# Mutating a minibinder against CsgE

The target is curli production assembly/transport component CsgE from Roseibium.

Target sequence: MWFFRTLYQIIAGRLIRDFETKANNGTTNVTLSLKQETGDGSYFVVLALKSAGNYQYAHFSRQQFDMFAAEVAAIQADLSNL

Starting binder: DDLEAVLEILKALSEAADDEDGGVTVNIKVIEEEDGTKYIIVTVYDENGNLKLRMEIEFDKYGRLVKIIIYIYDDDGNPTVDIIEFERDQ

This is the structural model for those sequences.
């Protein structure tokens, strides 16, 4: 039951830093949280979409987040050329 | 204290888990009733969108943990259900 470890770390992992912005015309808080696993001390990132009483989380390993960030930068560049 | 009990249960379950990786999506829904009773509903999905875990966590109007129901789903979608009830002070 591997998902318990991920669920536990999303909640209990040590928060290093977070960033918050808005989506859906200000009705959703979007957070990125840099966290450290309580067991092995490895770093990971949690993306959260938080609306009234509804919270969705995605867990990124360091490598997954590096790929995600690269795609965000690519989309930003595309937007700048429109 | 009462959130700490939930975290201890999650920690114990995470330590018993196999060391296999998989993608997860976690949804947490908070429901507050008019009488002050609160429910926290946790659902966990695998990378294919299959439900794997549901936890229903109930707090009374004084914020005390009253009950946890845990549903663990197999690959066919059949749940195993565990219920944990907590005594209240009077």
């Amino acid at each position: 039951m591997w998902f318990f470890r991920t669920l536990y770390q999303i909640i209990a992992g040590r928060l290093i830093r977070d960033f918050e912005t808005k989506a859906n015309n200000g009705t959703t808080n979007v957070t990125l949280s840099l966290k450290q696993e309580t067991g092995d001390g490895s770093y990971f990132v949690v993306l959260a979409l938080k609306s009234a009483g509804n919270y969705q989380y995605a867990h990124f390993s360091r490598q997954q987040f590096d790929m995600f960030a690269a795609e965000v930068a690519a989309i930003q560049a595309d937007l700048s050329n429109l | 204290d009462d959130l700490e009990a939930v975290l201890e249960i999650l920690k114990a379950l995470s330590e018993a888990a196999d060391d296999e990786d998989g993608g997860v999506t976690v949804n947490i829904k908070v429901i507050e009733e008019e009488d002050g009773t609160k429910y926290i509903i946790v659902t966990v999905y695998d990378e294919n969108g299959n439900l794997k875990l549901r936890m229903e966590i109930e707090f009374d109007k004084y914020g005390r943990l009253v009950k946890i129901i845990i549903y663990i789903y197999d690959d066919d979608g059949n749940p195993t259900v565990d219920i944990i009830e907590f005594e209240r002070d009077q």

Every structure and effect described here comes from computational prediction, not from measurement.

## Design 1: V44S and E47D

Carrying V44S and E47D, the binder is predicted to bind more weakly than the starting design, which remains the parent. V44, on strand 2, grazes target F3 and L7, while loop residue E47 grazes target W2. The variant cannot be placed reliably. Serine may suit those hydrophobic neighbors poorly, but the two mutations are not separated.

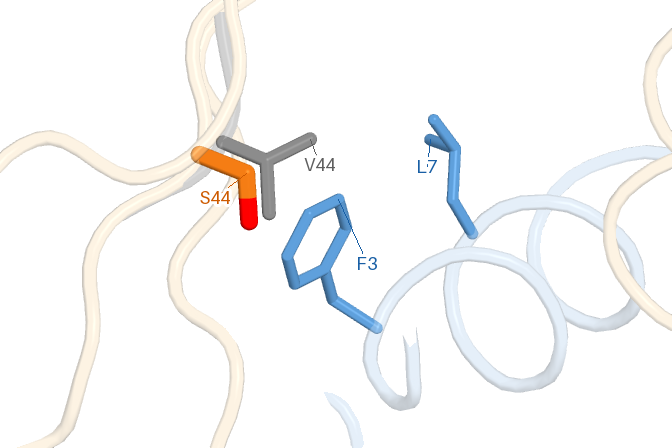
V44S near target F3 and L7, with the old side chain gray, the new one orange and target residues blue. In every panel, a dashed line is a polar contact in that particular model; some don't hold up in repeat predictions, and the text doesn't count them.

## Design 2: I72V

For I72V, the computed verdict is no real change, so the parent stays. The shorter side chain on strand 4 still meets target F4 and also touches target M1, while binder L10 picks up target Y8. A smaller hydrophobic residue seems sufficient here.

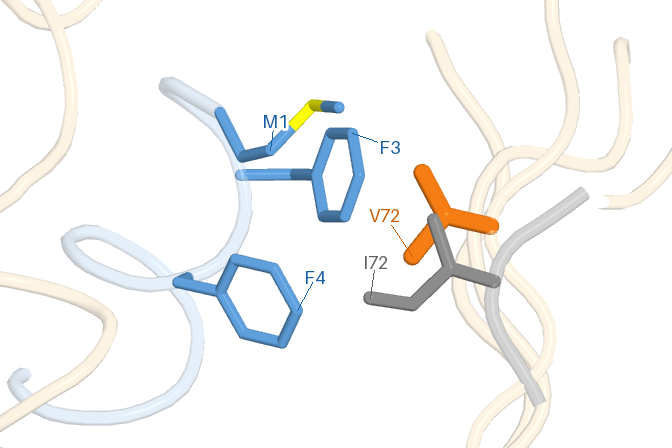
I72V beside target M1, F3 and F4.

## Design 3: G22L

Per the model, G22L probably impairs recognition of the target, and it is dropped. This loop glycine only brushes target W2, and the leucine variant has no dependable bound structure. The loop may need glycine's small size or backbone freedom.

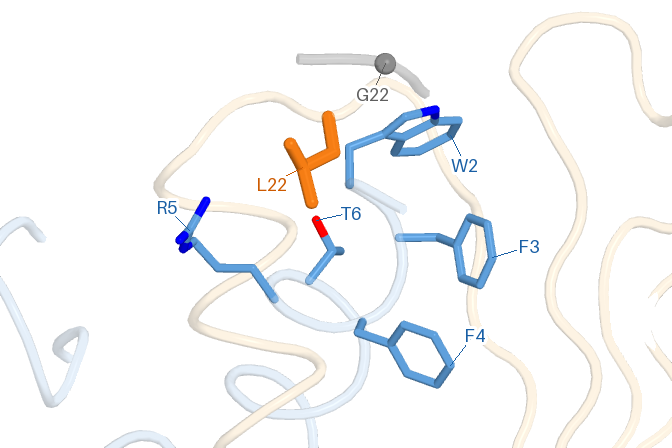
G22L laid onto the parent's pose, near target W2 through T6.

## Design 4: K11E

Once K11E is introduced, the predicted interaction is essentially unaltered, and the parent stays. Either side chain on helix 1 rests against target Y8, although binder S14 loses its contact with that ring. Tolerance of a charge reversal suggests that charge matters little here.

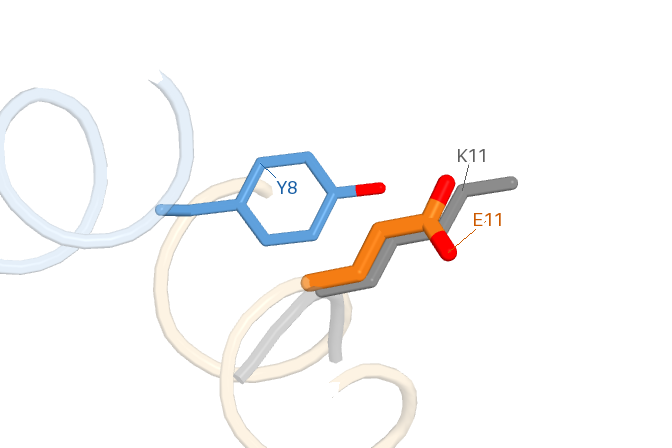
K11E against target Y8.

## Design 5: E20F

Modeling suggests that with E20F the binder simply retains its affinity, so the mutation is not kept. Phenylalanine in this loop lies against target W2, as glutamate does. Binder L10 gains target L7 and Y8, and binder V24 gains a backbone hydrogen bond with target H59, while binder S14 loses target Y8. Extra contacts need not mean a better design.

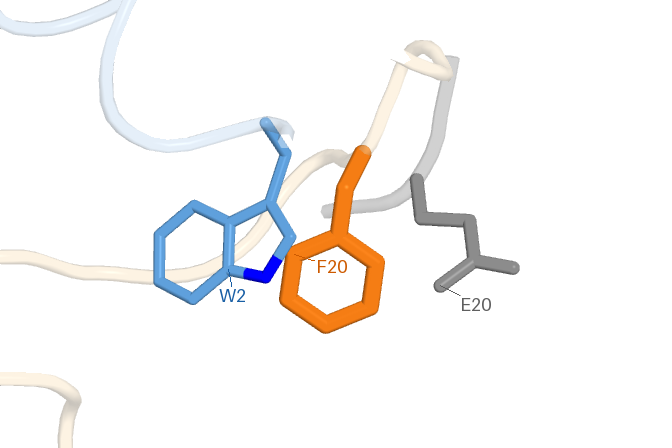
E20F next to target W2.

## Design 6: A17Q and E20P

Together, A17Q and E20P are predicted to help binding, and this becomes the parent. In the loop after helix 1, A17 only skims target M1 and W2, whereas Q17 settles against W2. Position 20 moves from target W2 to M1 and F3. Binder D19 gains target F3 and a hydrogen bond to the target F4 backbone. Target Y8 trades binder S14 for L10, and binder L53 loses target F3.

Glutamine's reach and proline's stiffness could both contribute, but neither is tested alone.

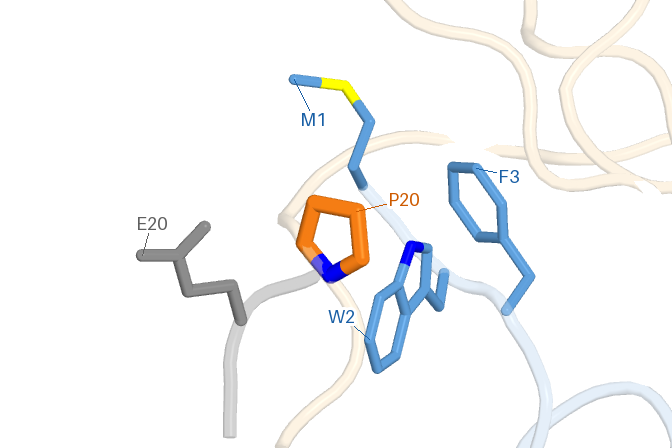
E20P with target M1, W2 and F3.

## Design 7: L13H and N27D

With L13H and N27D, the binder is expected to be far weaker than the parent, and both are discarded. L13, on helix 1, sits against target F4. N27, on strand 1, hydrogen bonds to target N54 and the Y55 backbone. No trustworthy complex emerges, and either mutation could be responsible: histidine puts polarity into a hydrophobic contact, and aspartate lacks asparagine's side-chain donor.

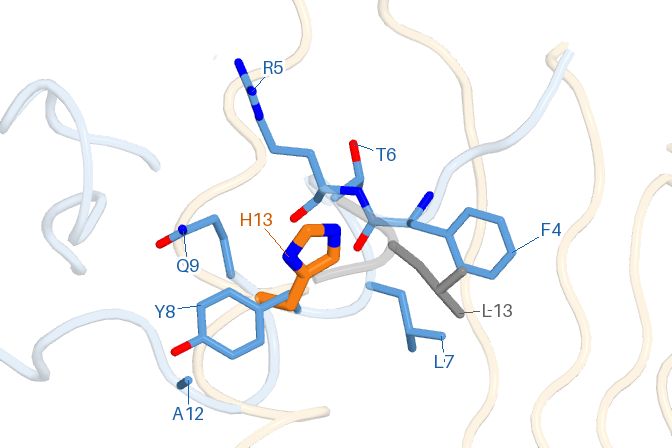
L13H laid onto the parent's pose, near target residues including F4, L7 and Y8.

## Design 8: D21P

The computed verdict on D21P is a large benefit, making this the new parent. D21 has no stable target contact, but P21 lies against target W2, a favorable pairing of proline and an aromatic ring. Binder Q17 now reaches target M1 and F4 and hydrogen bonds to the F4 backbone. Binder D19 gives up target F3 and its bonds to the F4 and R5 backbone. Proline plausibly both adds packing and shapes the loop to position Q17.

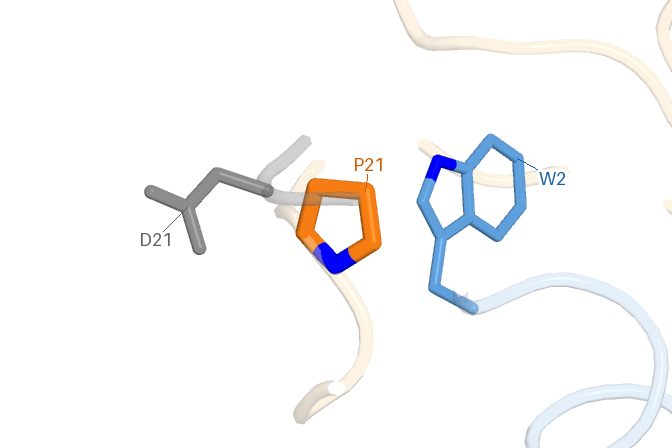
D21P beside target W2.

## Design 9: K11R

According to the model, K11R probably leaves recognition intact, and the parent is unchanged. Arginine, also long and positive, takes over lysine's contact with target Y8. Binder N27 loses its hydrogen bond to the target Y55 backbone at no evident cost.

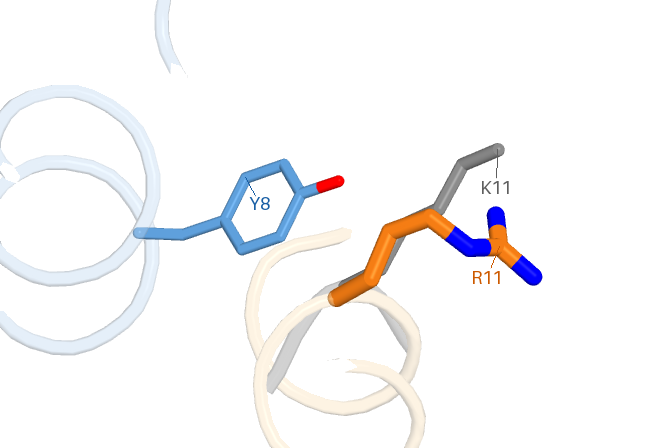
K11R against target Y8.

## Design 10: L10M

Once L10M is introduced, the modeled interaction weakens, so leucine stays. From helix 1, L10 touches target F4, L7 and Y8, whereas methionine keeps only L7 and Y8. Branched leucine probably fills this hydrophobic patch better. Binder N27 also loses its bond to target Y55, but that loss is tolerated with K11R.

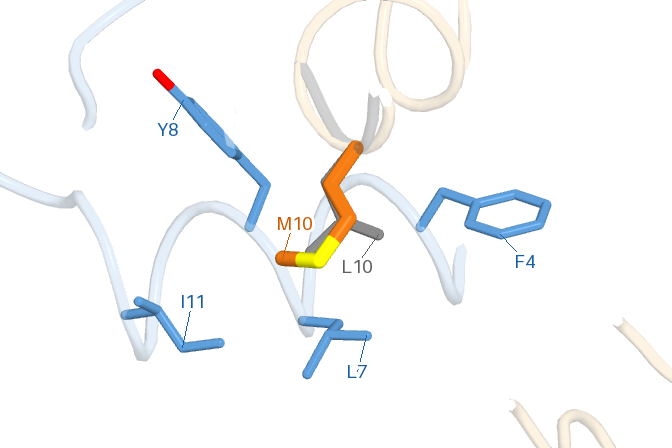
L10M among target F4, L7, Y8 and I11.

## Design 11: G22Q and V42Q

Modeling suggests a large loss of affinity with G22Q and V42Q, and neither is kept. In the parent, G22 lightly touches target Q64, and V42 on strand 2 meets target L7. The variant's binding mode is unresolved. A polar amide beside that leucine could be costly, and so could losing the loop glycine, as G22L suggests.

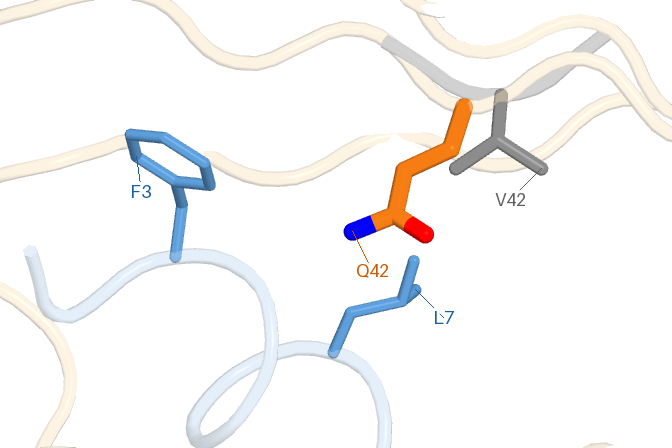
V42Q laid onto the parent's pose, near target F3 and L7.

## Design 12: D18T

D18T is predicted to hurt binding and is dropped. Loop residue D18 nestles against target M1 and hydrogen bonds to its backbone through both main chain and side chain. Threonine keeps only the main-chain bond, which likely explains the decline. Binder D19 also comes near the like-charged target E37, and a new backbone bond from binder G23 to target H59 does not compensate.

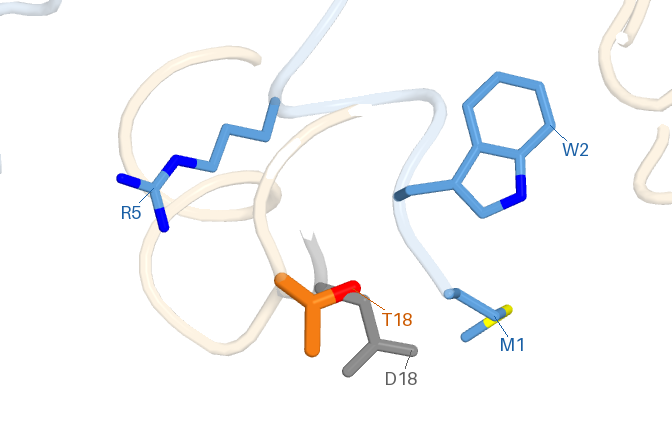
D18T with target M1, W2 and R5.

## Design 13: D18P and G23T

Carrying D18P and G23T, the binder is predicted to be weaker, so the parent stays. Proline, lacking a backbone NH and a polar side chain, only grazes target M1 and W2. T23, on strand 1, makes fuller contact with target Q64 than glycine does. Binder Q17 loses its hold on target F4 and a bond to R5, while binder D19 bonds to their backbone instead. This loop rearrangement may be the cost, though neither mutation is isolated.

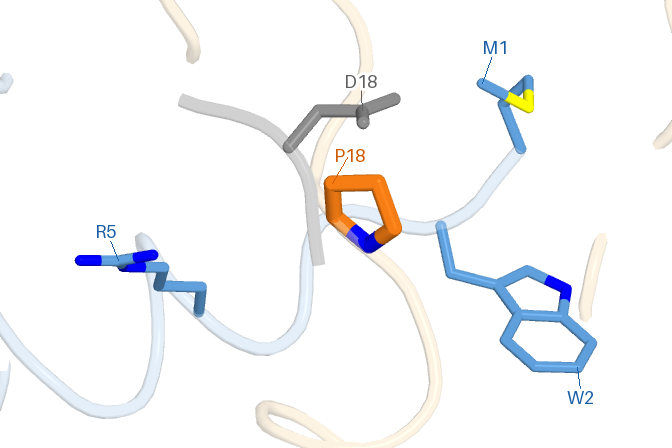
D18P near target M1, W2 and R5.

## Design 14: Y45W

The computed effect of Y45W is negligible, and it is not carried forward. Y45, on strand 2, just reaches target W2, and tryptophan merely brushes target W2 and Q56. Binder N27 swaps its bond to the target Y55 backbone for one to Q56. Position 45 seems too peripheral for a larger ring to matter.

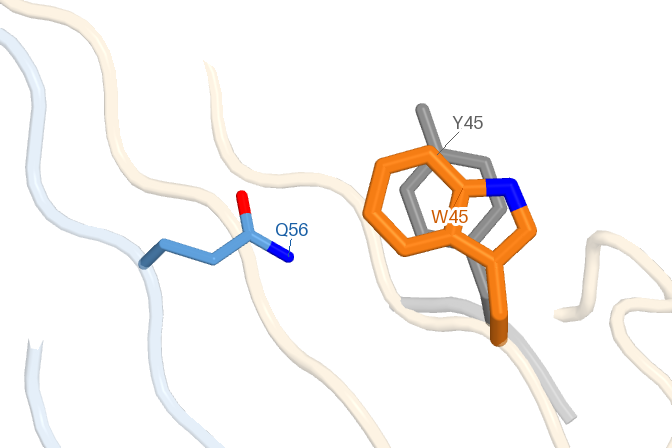
Y45W near target Q56.

## Design 15: Q17L and D19P

Per the model, Q17L with D19P probably impairs recognition severely, and the pair is rejected. Q17 contacts target M1, W2, F4 and R5 and hydrogen bonds to the backbone of the last two. Leucine's side chain cannot make those bonds and keeps only M1. Position 19 loses its salt bridge to target R5, with no stable contact replacing it, and binder D18 loses its bonds to target M1. The loop's polar network appears to unravel, though this design alone cannot assign the blame.

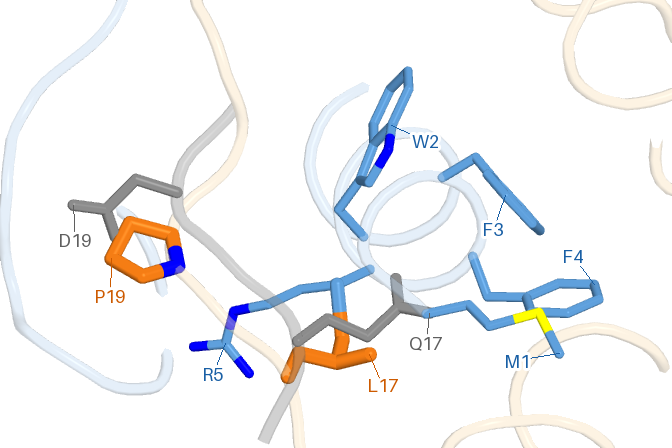
Q17L and D19P with target M1 through R5.

## Design 16: D18E and V24I

Once D18E and V24I are introduced, the predicted interaction weakens sharply, and the parent stays. E18 keeps only the main-chain bond to target M1, as threonine does. On strand 1, I24 preserves valine's contacts with target W2, T6 and H59, while binder P20 loses target T6. Glutamate may be too long, or isoleucine may crowd the loop, but the contacts do not fully explain so large a drop.

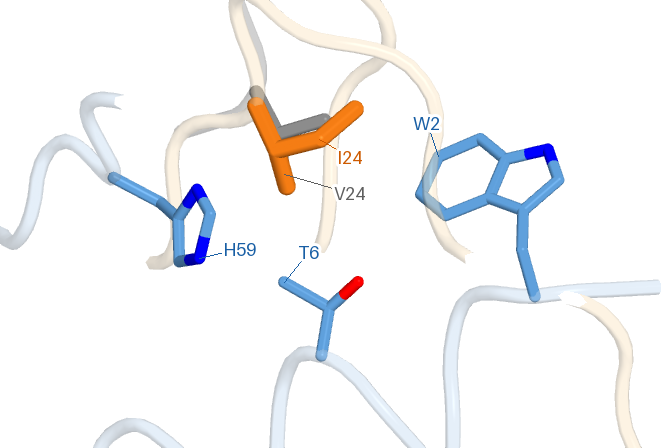
V24I among target W2, T6 and H59.

## Design 17: Q17S and V30L

Modeling suggests that with Q17S and V30L the binder loses much of its affinity, so both are dropped. Serine scarcely reaches target R5 and loses glutamine's other contacts. Binder D18 loses its main-chain bond to target M1, and binder P20 leaves target T6. On strand 1, L30 keeps the backbone bond to target G53 and adds packing against G53 and Y55. The short serine is therefore the likelier cause, though it is not tested alone.

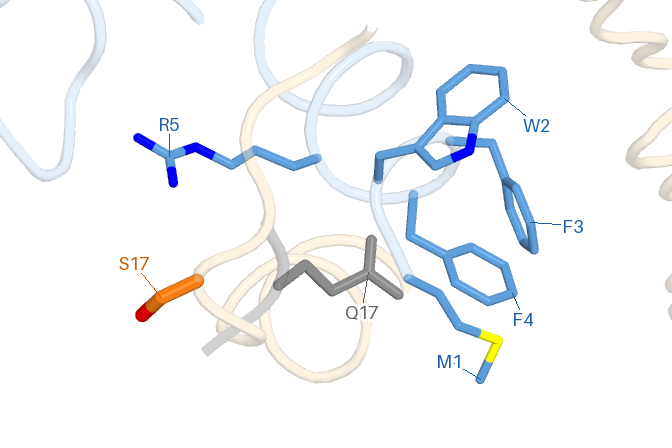
Q17S with target M1 through R5.

## Design 18: D19P

D19P alone is predicted to help binding, and it becomes the parent. Aspartate forms a salt bridge with target R5 but also sits near the negative target D40. Proline rests against R5 without that repulsion and may stiffen the loop. This points to Q17L, alone or in combination with the proline, as the problem in design 15.

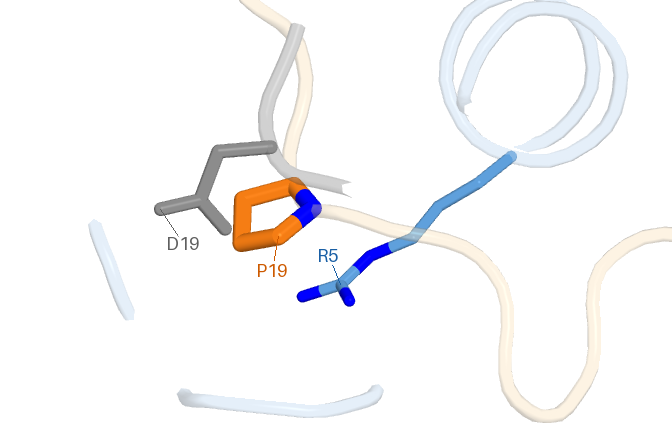
D19P beside target R5.

## Design 19: K11R

Carrying K11R, the binder is expected to bind much like its new parent, which is retained. Arginine again leans on target Y8, and an added contact between binder L7 and target I11 brings no evident gain.

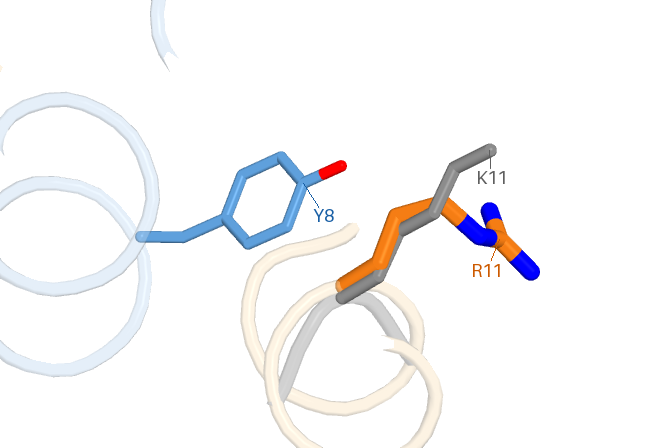
K11R next to target Y8.

## What this target wants from a binder

The best overall is design 18, which carries A17Q, D19P, E20P and D21P. It has a confidently modeled interface and is predicted to bind far better than the start.

Final sequence: DDLEAVLEILKALSEAQDPPPGGVTVNIKVIEEEDGTKYIIVTVYDENGNLKLRMEIEFDKYGRLVKIIIYIYDDDGNPTVDIIEFERDQ

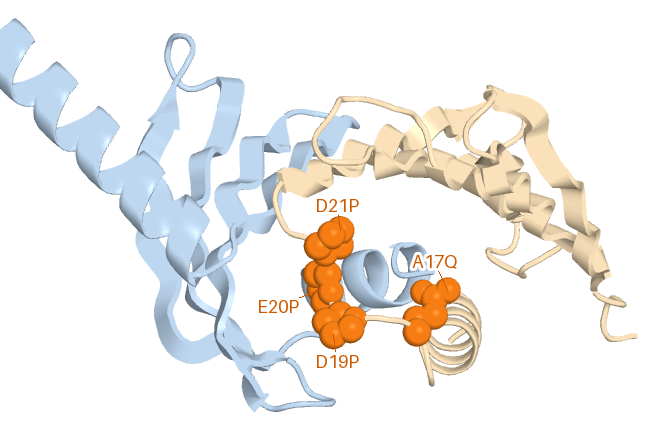
The final complex, with the target pale blue, the binder pale orange and side chains that differ from the start as orange spheres.

The predictions favor a proline-rich loop fitted around the target's N-terminus. Binder Q17 supplies a long polar side chain that bonds to the backbone of target F4 and R5, and binder D18 holds target M1. Binder P19 meets target R5, P20 meets target R5, T6 and H59, and P21 meets target W2.

They also favor a hydrophobic surface against target F3, F4, L7 and Y8, built from binder L10, L13, V42, V44, L53, I70 and I72. Alongside it, binder G23, V24, V26, I28 and V30 pair through their backbones with target H59, Y57, Y55 and G53.

The models argue against replacing binder Q17, D18 or G22, using methionine at position 10, or putting polar residues at 13, 42 or 44, although much of that evidence comes from paired mutations. The substitutions tried at binder positions 11, 45 and 72 are tolerated but offer no predicted gain.